User: A phenylalanine in one loop of my target, a scytalone dehydratase-like protein from leotiomyceta, is touched by all three CDRs of a starting nanobody.

Target: MVDYREVMGPDHMGPAAIWEAMPKQEFIDFSSSPGFLGNPRIQTQHFVGGCIKWKQTADEDIEAHHQMRVAHARYKDDECKEVEHKGHVHGWAFTRYKRVDGVWKLAGVGPDLRWYEFDYGKIFE

Nanobody: QVQLQESGGGLVQAGGSLRLSCAASGNTANLLLLGWYRQAPGKEREFVAAILRNGLPIYADSVKGRFTISRDNAKNTVYLQMNSLKPEDTAVYYCASFFHSYWGQGTQVTVSS

Predicted complex (target, then binder):
Amino acid sequence: MVDYREVMGPDHMGPAAIWEAMPKQEFIDFSSSPGFLGNPRIQTQHFVGGCIKWKQTADEDIEAHHQMRVAHARYKDDECKEVEHKGHVHGWAFTRYKRVDGVWKLAGVGPDLRWYEFDYGKIFE
Amino acid sequence: QVQLQESGGGLVQAGGSLRLSCAASGNTANLLLLGWYRQAPGKEREFVAAILRNGLPIYADSVKGRFTISRDNAKNTVYLQMNSLKPEDTAVYYCASFFHSYWGQGTQVTVSS
Repeated sequence: MVDYREVMGPDHMGPAAIWEAMPKQEFIDFSSSPGFLGNPRIQTQHFVGGCIKWKQTADEDIEAHHQMRVAHARYKDDECKEVEHKGHVHGWAFTRYKRVDGVWKLAGVGPDLRWYEFDYGKIFE
Repeated sequence: QVQLQESGGGLVQAGGSLRLSCAASGNTANLLLLGWYRQAPGKEREFVAAILRNGLPIYADSVKGRFTISRDNAKNTVYLQMNSLKPEDTAVYYCASFFHSYWGQGTQVTVSS
């Protein structure tokens, strides 16, 4: 797999940094809101491949890259029986891990979406 | 391909206001989460604010209550209204597509004391 920074250049930071700048609870609340992933008419399935590449960037810091696909369905109502729109995205999942007090913890995660199928743009209208 | 172009930066006195704009062009239909990061010289990049295509915003604690992010999907433009500016808001502000790792070239904001 090609290193993300090798393809995008050394100044390209990737989306993982949003998680580092955002408190965990605020990120959970934002993502779970009815305006986003908490919409009862929307269901998703995240497929994250095995780690394609990883490297230790410092004694306490690891980056990993995965292929990722996310299926989305928006249903006509909250009984989720009839699909109104479907949309799928393809790309990478980037994860960062840091060791804090001897324990490795997930320190960042972010997608880099590269292409789409169907009506992804309509899923979260 | 998506291009992001910032504008609206400049020099302002502490307590003043600025409005930044970020115009997106190219294949913009799938830009779900857009927003702003900033970076001051010698410091790490800092998340500022982001907004979903449907208008749902999120803010960093350091700007909450002072900055307002908004989005005009018909114009493919995101705005950052910055009020009650402080010298510590001095930075280059970058527009970003959070799920695609696209970044603009940046616009300088300088807040004088």

What surrounds that residue?

Model: It is target F36, on a largely hydrophobic surface that includes F30, L113, Y120 and F124. Numbering runs sequentially along each chain, without an antibody scheme. All structures and binding changes here are computed, not measured.

User: Would the nanobody variant F98Q/H100R be preferred over the starting design?

Model: No, the start is predicted to bind far better and remains the working design. In CDR3, F98 packs on target I18, while H100 lies against target L113 and hydrogen-bonds to Y116. Both rings give way to flexible polar chains, but the variant has no reliable pose, and neither change can be singled out.

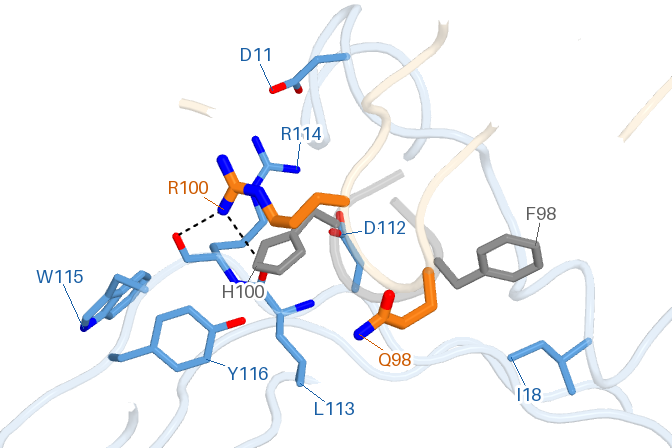
F98Q/H100R near target I18, L113 and Y116, with old side chains gray, new ones orange and target residues blue. Only one of the repeated predictions is pictured each time, with dashes for its possible hydrogen bonds; the description keeps to bonds found in a majority of the models.

User: Is L52F/S101G likely to hurt the interaction?

Model: Yes, the prediction is weaker. L52 in CDR2 rests on target F30 and F36, whereas S101 in CDR3 only grazes target H12, P15 and D112. The variant's placement is uncertain, so contacts cannot say whether the added ring or the lost serine matters.

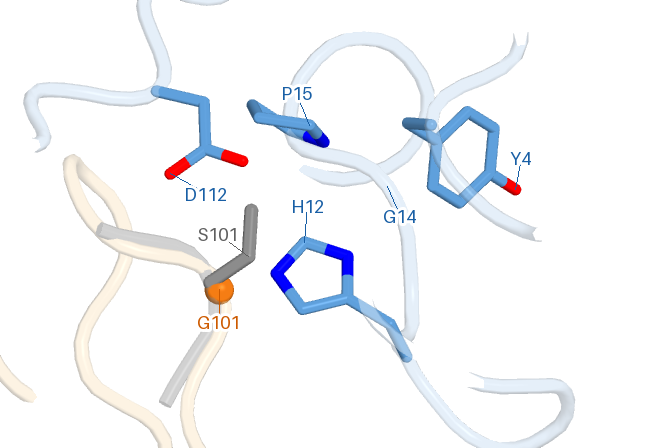
S101G near target H12, P15 and D112.

User: What does F99K do to affinity?

Model: It sharply reduces predicted affinity. F99 in CDR3 packs on target F36, P111 and L113, and its backbone hydrogen-bonds to that of L113. No dependable pose emerges with lysine, plausibly because a charge is costly in such a greasy spot.

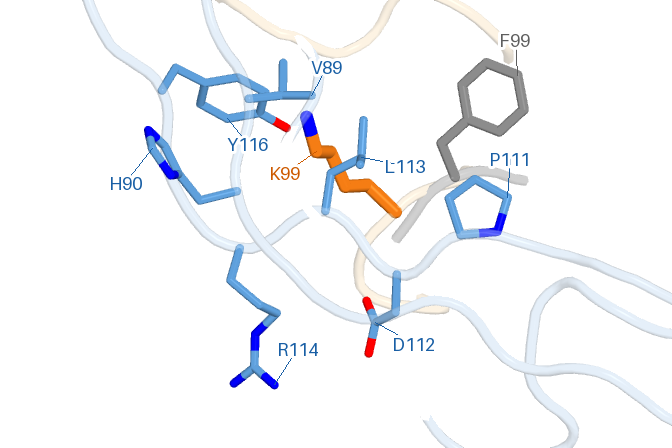
F99K laid onto the earlier design's pose, near target P111 and L113.

User: Judge L52F alone: does binding drop?

Model: Yes, it drops in the model. The ring keeps leucine's contacts with target F30 and F36 and adds G35. However, binder N54 loses its hydrogen bond to the target G35 backbone, and binder L56 leaves F30. The extra bulk seems to unsettle its CDR2 neighbours.

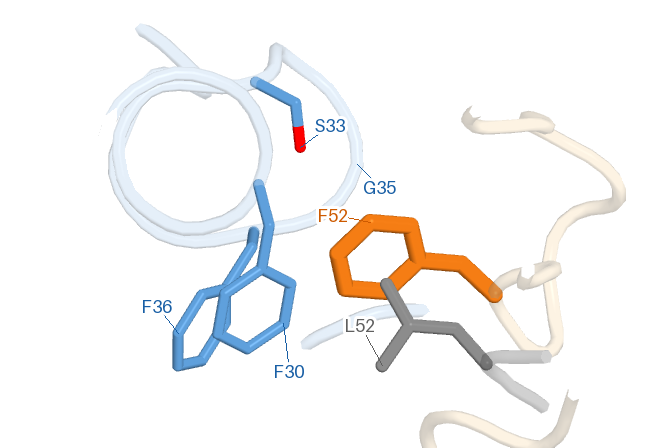
L52F beside target F30, G35 and F36.

User: Would L32R/S101G be preferred over the working design?

Model: No, the working design is predicted to bind much better. L32 in CDR1 sits among target F36, Y120 and F124, an aromatic patch that probably suits a charge poorly. That remains an inference, since S101 also loses its side chain and the pose is unresolved.

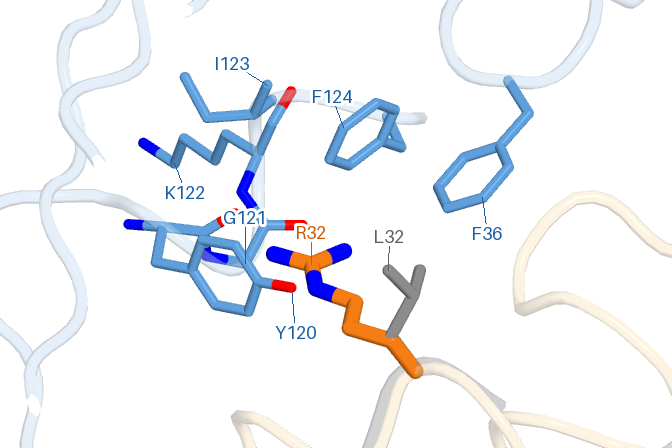
L32R laid onto the earlier design's pose, near target F36, Y120 and F124.

User: Is N54S/Y102T likely to hurt?

Model: Yes, it is expected to. The nanobody docks differently: N54's hydrogen bond to the target G35 backbone gives way to one from serine to target E26. In CDR3, Y102 has no steady contact, and threonine merely brushes target P10. With the whole pose altered, the loss cannot be assigned to either change.

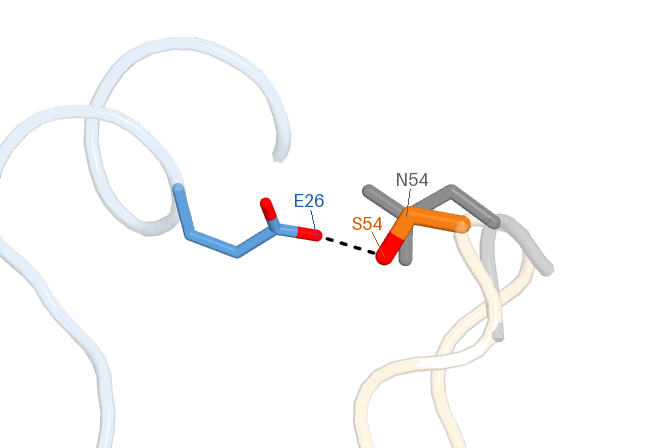
N54S near target E26, with the old binder laid onto the new pose.

User: What does S101N do to affinity?

Model: It leaves predicted affinity about the same. The longer asparagine packs on target M8, and binder Y94 picks up target M13. These contacts bring no clear benefit, so the change is not kept.

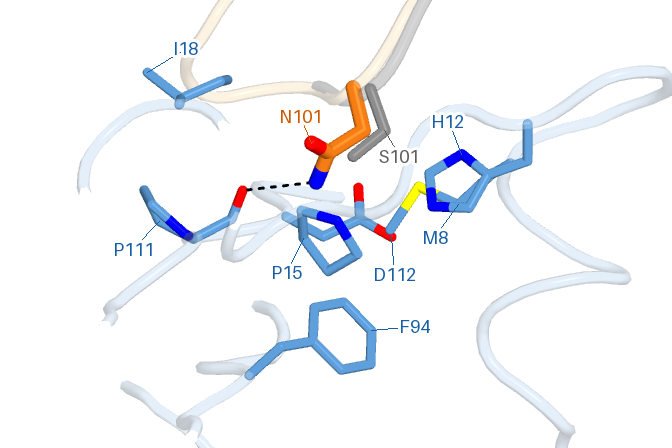
S101N among target M8, H12, P15 and D112.

User: Judge L32I: does binding drop?

Model: No, predicted binding climbs, and L32I enters the working design. Isoleucine retains target Y120 and F124 and trades F36 for G121. It is still hydrophobic but branches nearer the backbone, which may fit this patch better. In the framework, binder Y37 shifts its packing from target I18 to A16, while Y37 and R45 gain hydrogen bonds to the backbones of target A17 and M13, respectively.

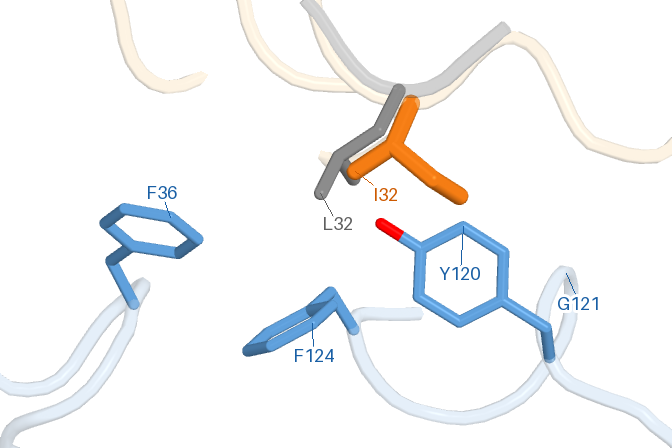
L32I beside target F36, Y120, G121 and F124.

User: Would adding I58L be preferred?

Model: Yes, it is predicted to bind better and is carried forward. This CDR2 side chain keeps target F30 and exchanges M22 for E26. Binder F98 now reaches M22, F99 reaches target W19, and Y37 returns to I18, although the framework contacts just gained disappear. Leucine's shape may let CDR3 settle more snugly against the target's helices.

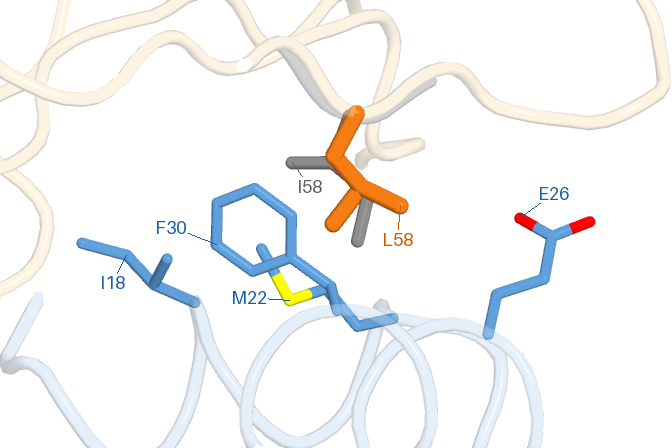
I58L near target M22, E26 and F30.

User: Is H100N/S101G likely to hurt?

Model: No, the model says it should help, and both changes join the working design. Asparagine gives up histidine's packing on target L113 but preserves the hydrogen bond to Y116. Glycine only skims target I18, and binder F99 gains target F27. Smaller neighbours may give F99 room, though the credit belongs to the pair.

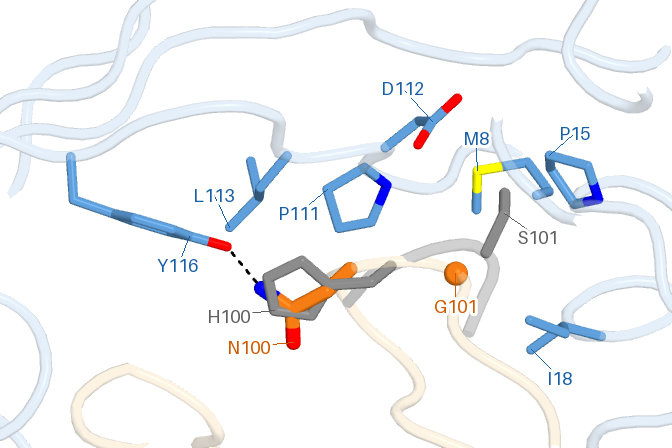
H100N/S101G near target I18, L113 and Y116.

User: What does I32Q do to affinity?

Model: It reduces it in the prediction, so I32 stays. Glutamine still touches target Y120 and F124 and hydrogen-bonds to the Y120 backbone, but loses G121. Binder F98 and F99 also lose target W19 and F27, respectively. New polar contacts, including a salt bridge from binder K64 to target E26, apparently fail to make up for the hydrophobic fit.

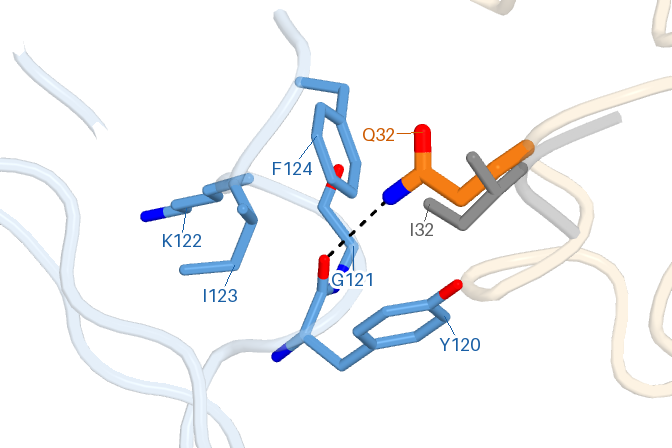
I32Q beside target Y120, G121 and F124.

User: Judge L52F on the current working design: does binding drop?

Model: Yes, predicted binding drops steeply. Leucine here packs on target F36, and phenylalanine adds F30. Yet binder L33 loses target F27, while framework Y37 and F47 lose target A21 and M22. In both backgrounds, the larger ring seems to gain a local contact by disturbing others.

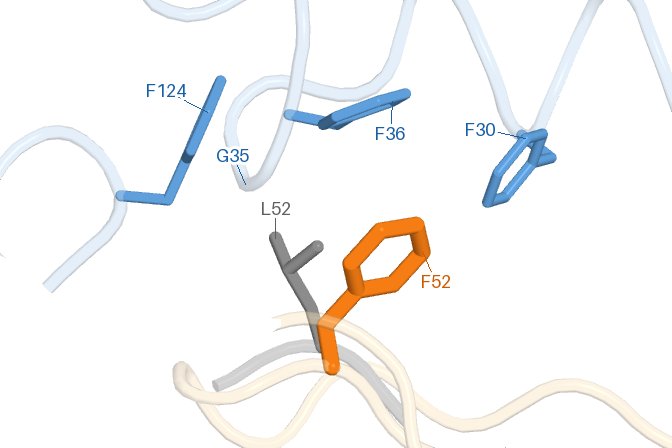
L52F beside target F30 and F36.

User: Would L58N be preferred?

Model: No, the working design is predicted to bind far better. L58 now spans target E26, F27 and F30, whereas asparagine holds only F30. Binder L33 loses F27 too, and F98 loses target M22. A polar amide is probably a poor cover for this helix face.

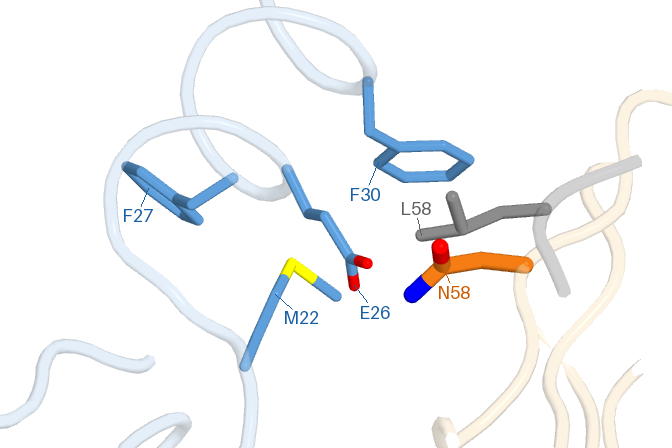
L58N near target E26, F27 and F30.

User: Is R53L likely to hurt?

Model: Yes, it is expected to hurt badly. R53 in CDR2 lies along target E125 and forms a salt bridge with it. Leucine, shorter and uncharged, makes only glancing contact with target G121 and E125, and binder L33 and Y37 lose packing as well. This acidic edge appears to favor a long, positive partner.

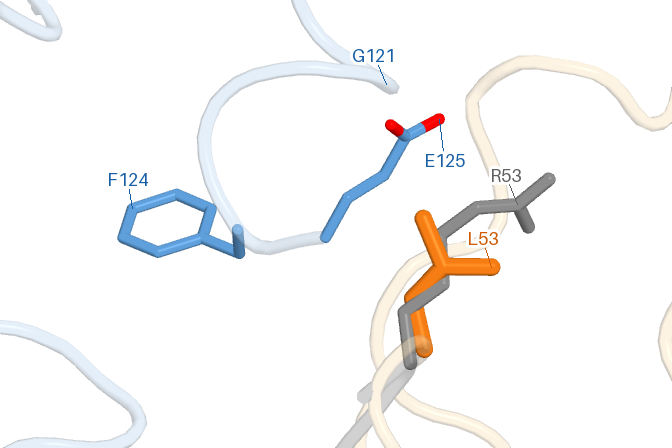
R53L near target G121 and E125.

User: What does N54I/F99Y do to affinity?

Model: It greatly reduces predicted affinity and leaves no trustworthy pose. Isoleucine's side chain cannot supply N54's hydrogen bond to the target G35 backbone. Tyrosine adds a hydroxyl where F99 nestles among target W19, F27, F36, P111 and L113. Either could be costly, and this variant cannot separate them.

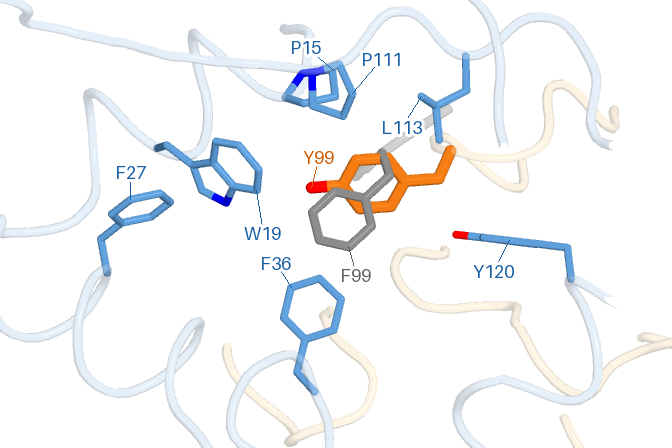
F99Y among target W19, F27, F36, P111 and L113.

User: Judge N30L/Y102F: does binding drop?

Model: Yes, the computed binding drops and the pose shifts. N30 in CDR1 packs on target Y116 and Y120 and hydrogen-bonds to the G121 backbone. Leucine keeps both tyrosines and adds target R114 and W115, but lacks that bond. Binder residue 102 just moves from grazing target M8 to grazing R114. The missing bond is a plausible cause, though it is not isolated.

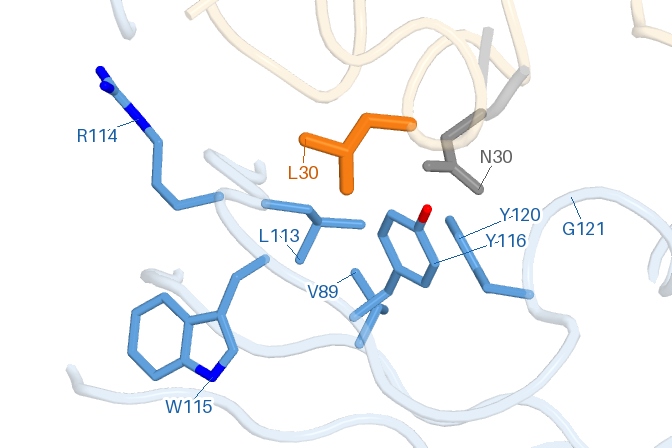
N30L near target R114, W115, Y116, Y120 and G121.

User: Would F99L be preferred?

Model: No, the working design is predicted to bind better. Leucine retains target P111 and L113, including the backbone hydrogen bond, but misses W19, F27 and F36. Being hydrophobic is apparently insufficient here without phenylalanine's reach and flat face.

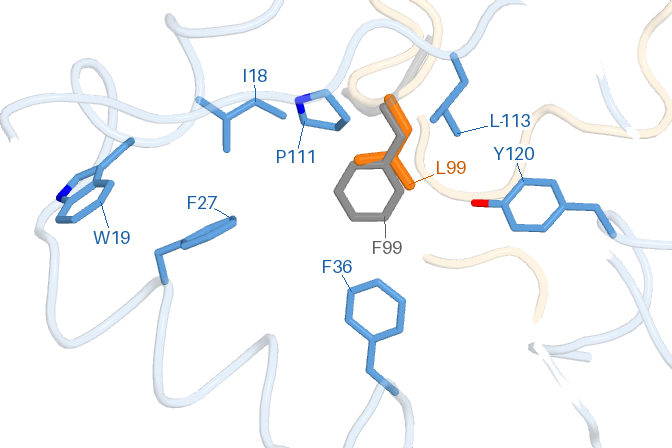
F99L among target W19, F27, F36, P111 and L113.

User: Is A29E/F99L likely to hurt?

Model: Yes, the prediction is again weaker than the working design. At position 29 in CDR1, alanine and glutamate alike scarcely reach target G121. L99 misses the same aromatic residues as before, which probably accounts for the loss, since F99L alone also falls short.

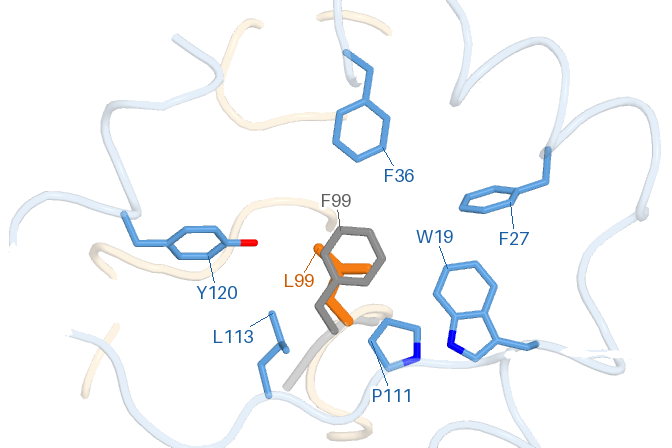
F99L near target W19, F27, F36 and L113.

User: Which design comes out best overall?

Model: The one carrying L32I/I58L/H100N/S101G. It is predicted to bind far better than the start, with moderate confidence in the modelled interface.

Final sequence: QVQLQESGGGLVQAGGSLRLSCAASGNTANLILLGWYRQAPGKEREFVAAILRNGLPLYADSVKGRFTISRDNAKNTVYLQMNSLKPEDTAVYYCASFFNGYWGQGTQVTVSS

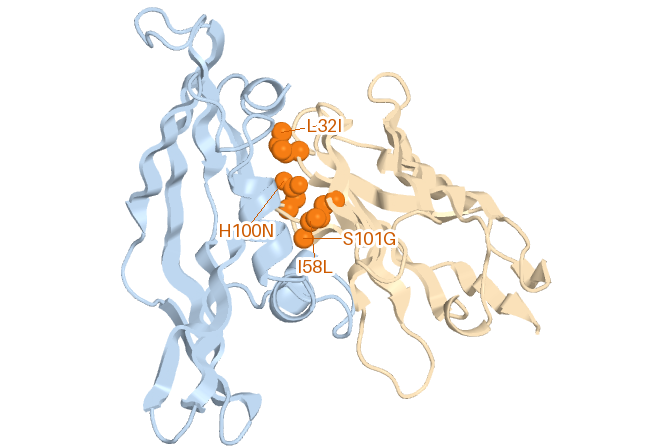
The whole final complex, with the target pale blue, the binder pale orange and side chains that differ from the start as orange spheres.

User: What does this target want from a binder?

Model: The predictions favor closely fitted hydrophobic side chains on its aromatic surface. Binder F99 fills the pocket formed by target W19, F27, F36, P111 and L113, with F98 alongside on target I18, W19 and M22. Isoleucine suits binder position 32 against target Y120 and F124, while leucine suits 52 against target F36 and 58 against target F27 and F30.

Around that core, they favor polar partners, most clearly binder R53 for target E125. Binder N30, N54 and N100 hydrogen-bond to target G121, G35 and Y116, respectively, though these positions are only varied in pairs of changes. N100 is favored together with G101.

The predictions argue against polar side chains at binder positions 32 and 58, lysine or leucine at 99, phenylalanine at 52, and losing the salt bridge at 53. A new contact is a poor guide on its own, because it can come at the expense of packing elsewhere.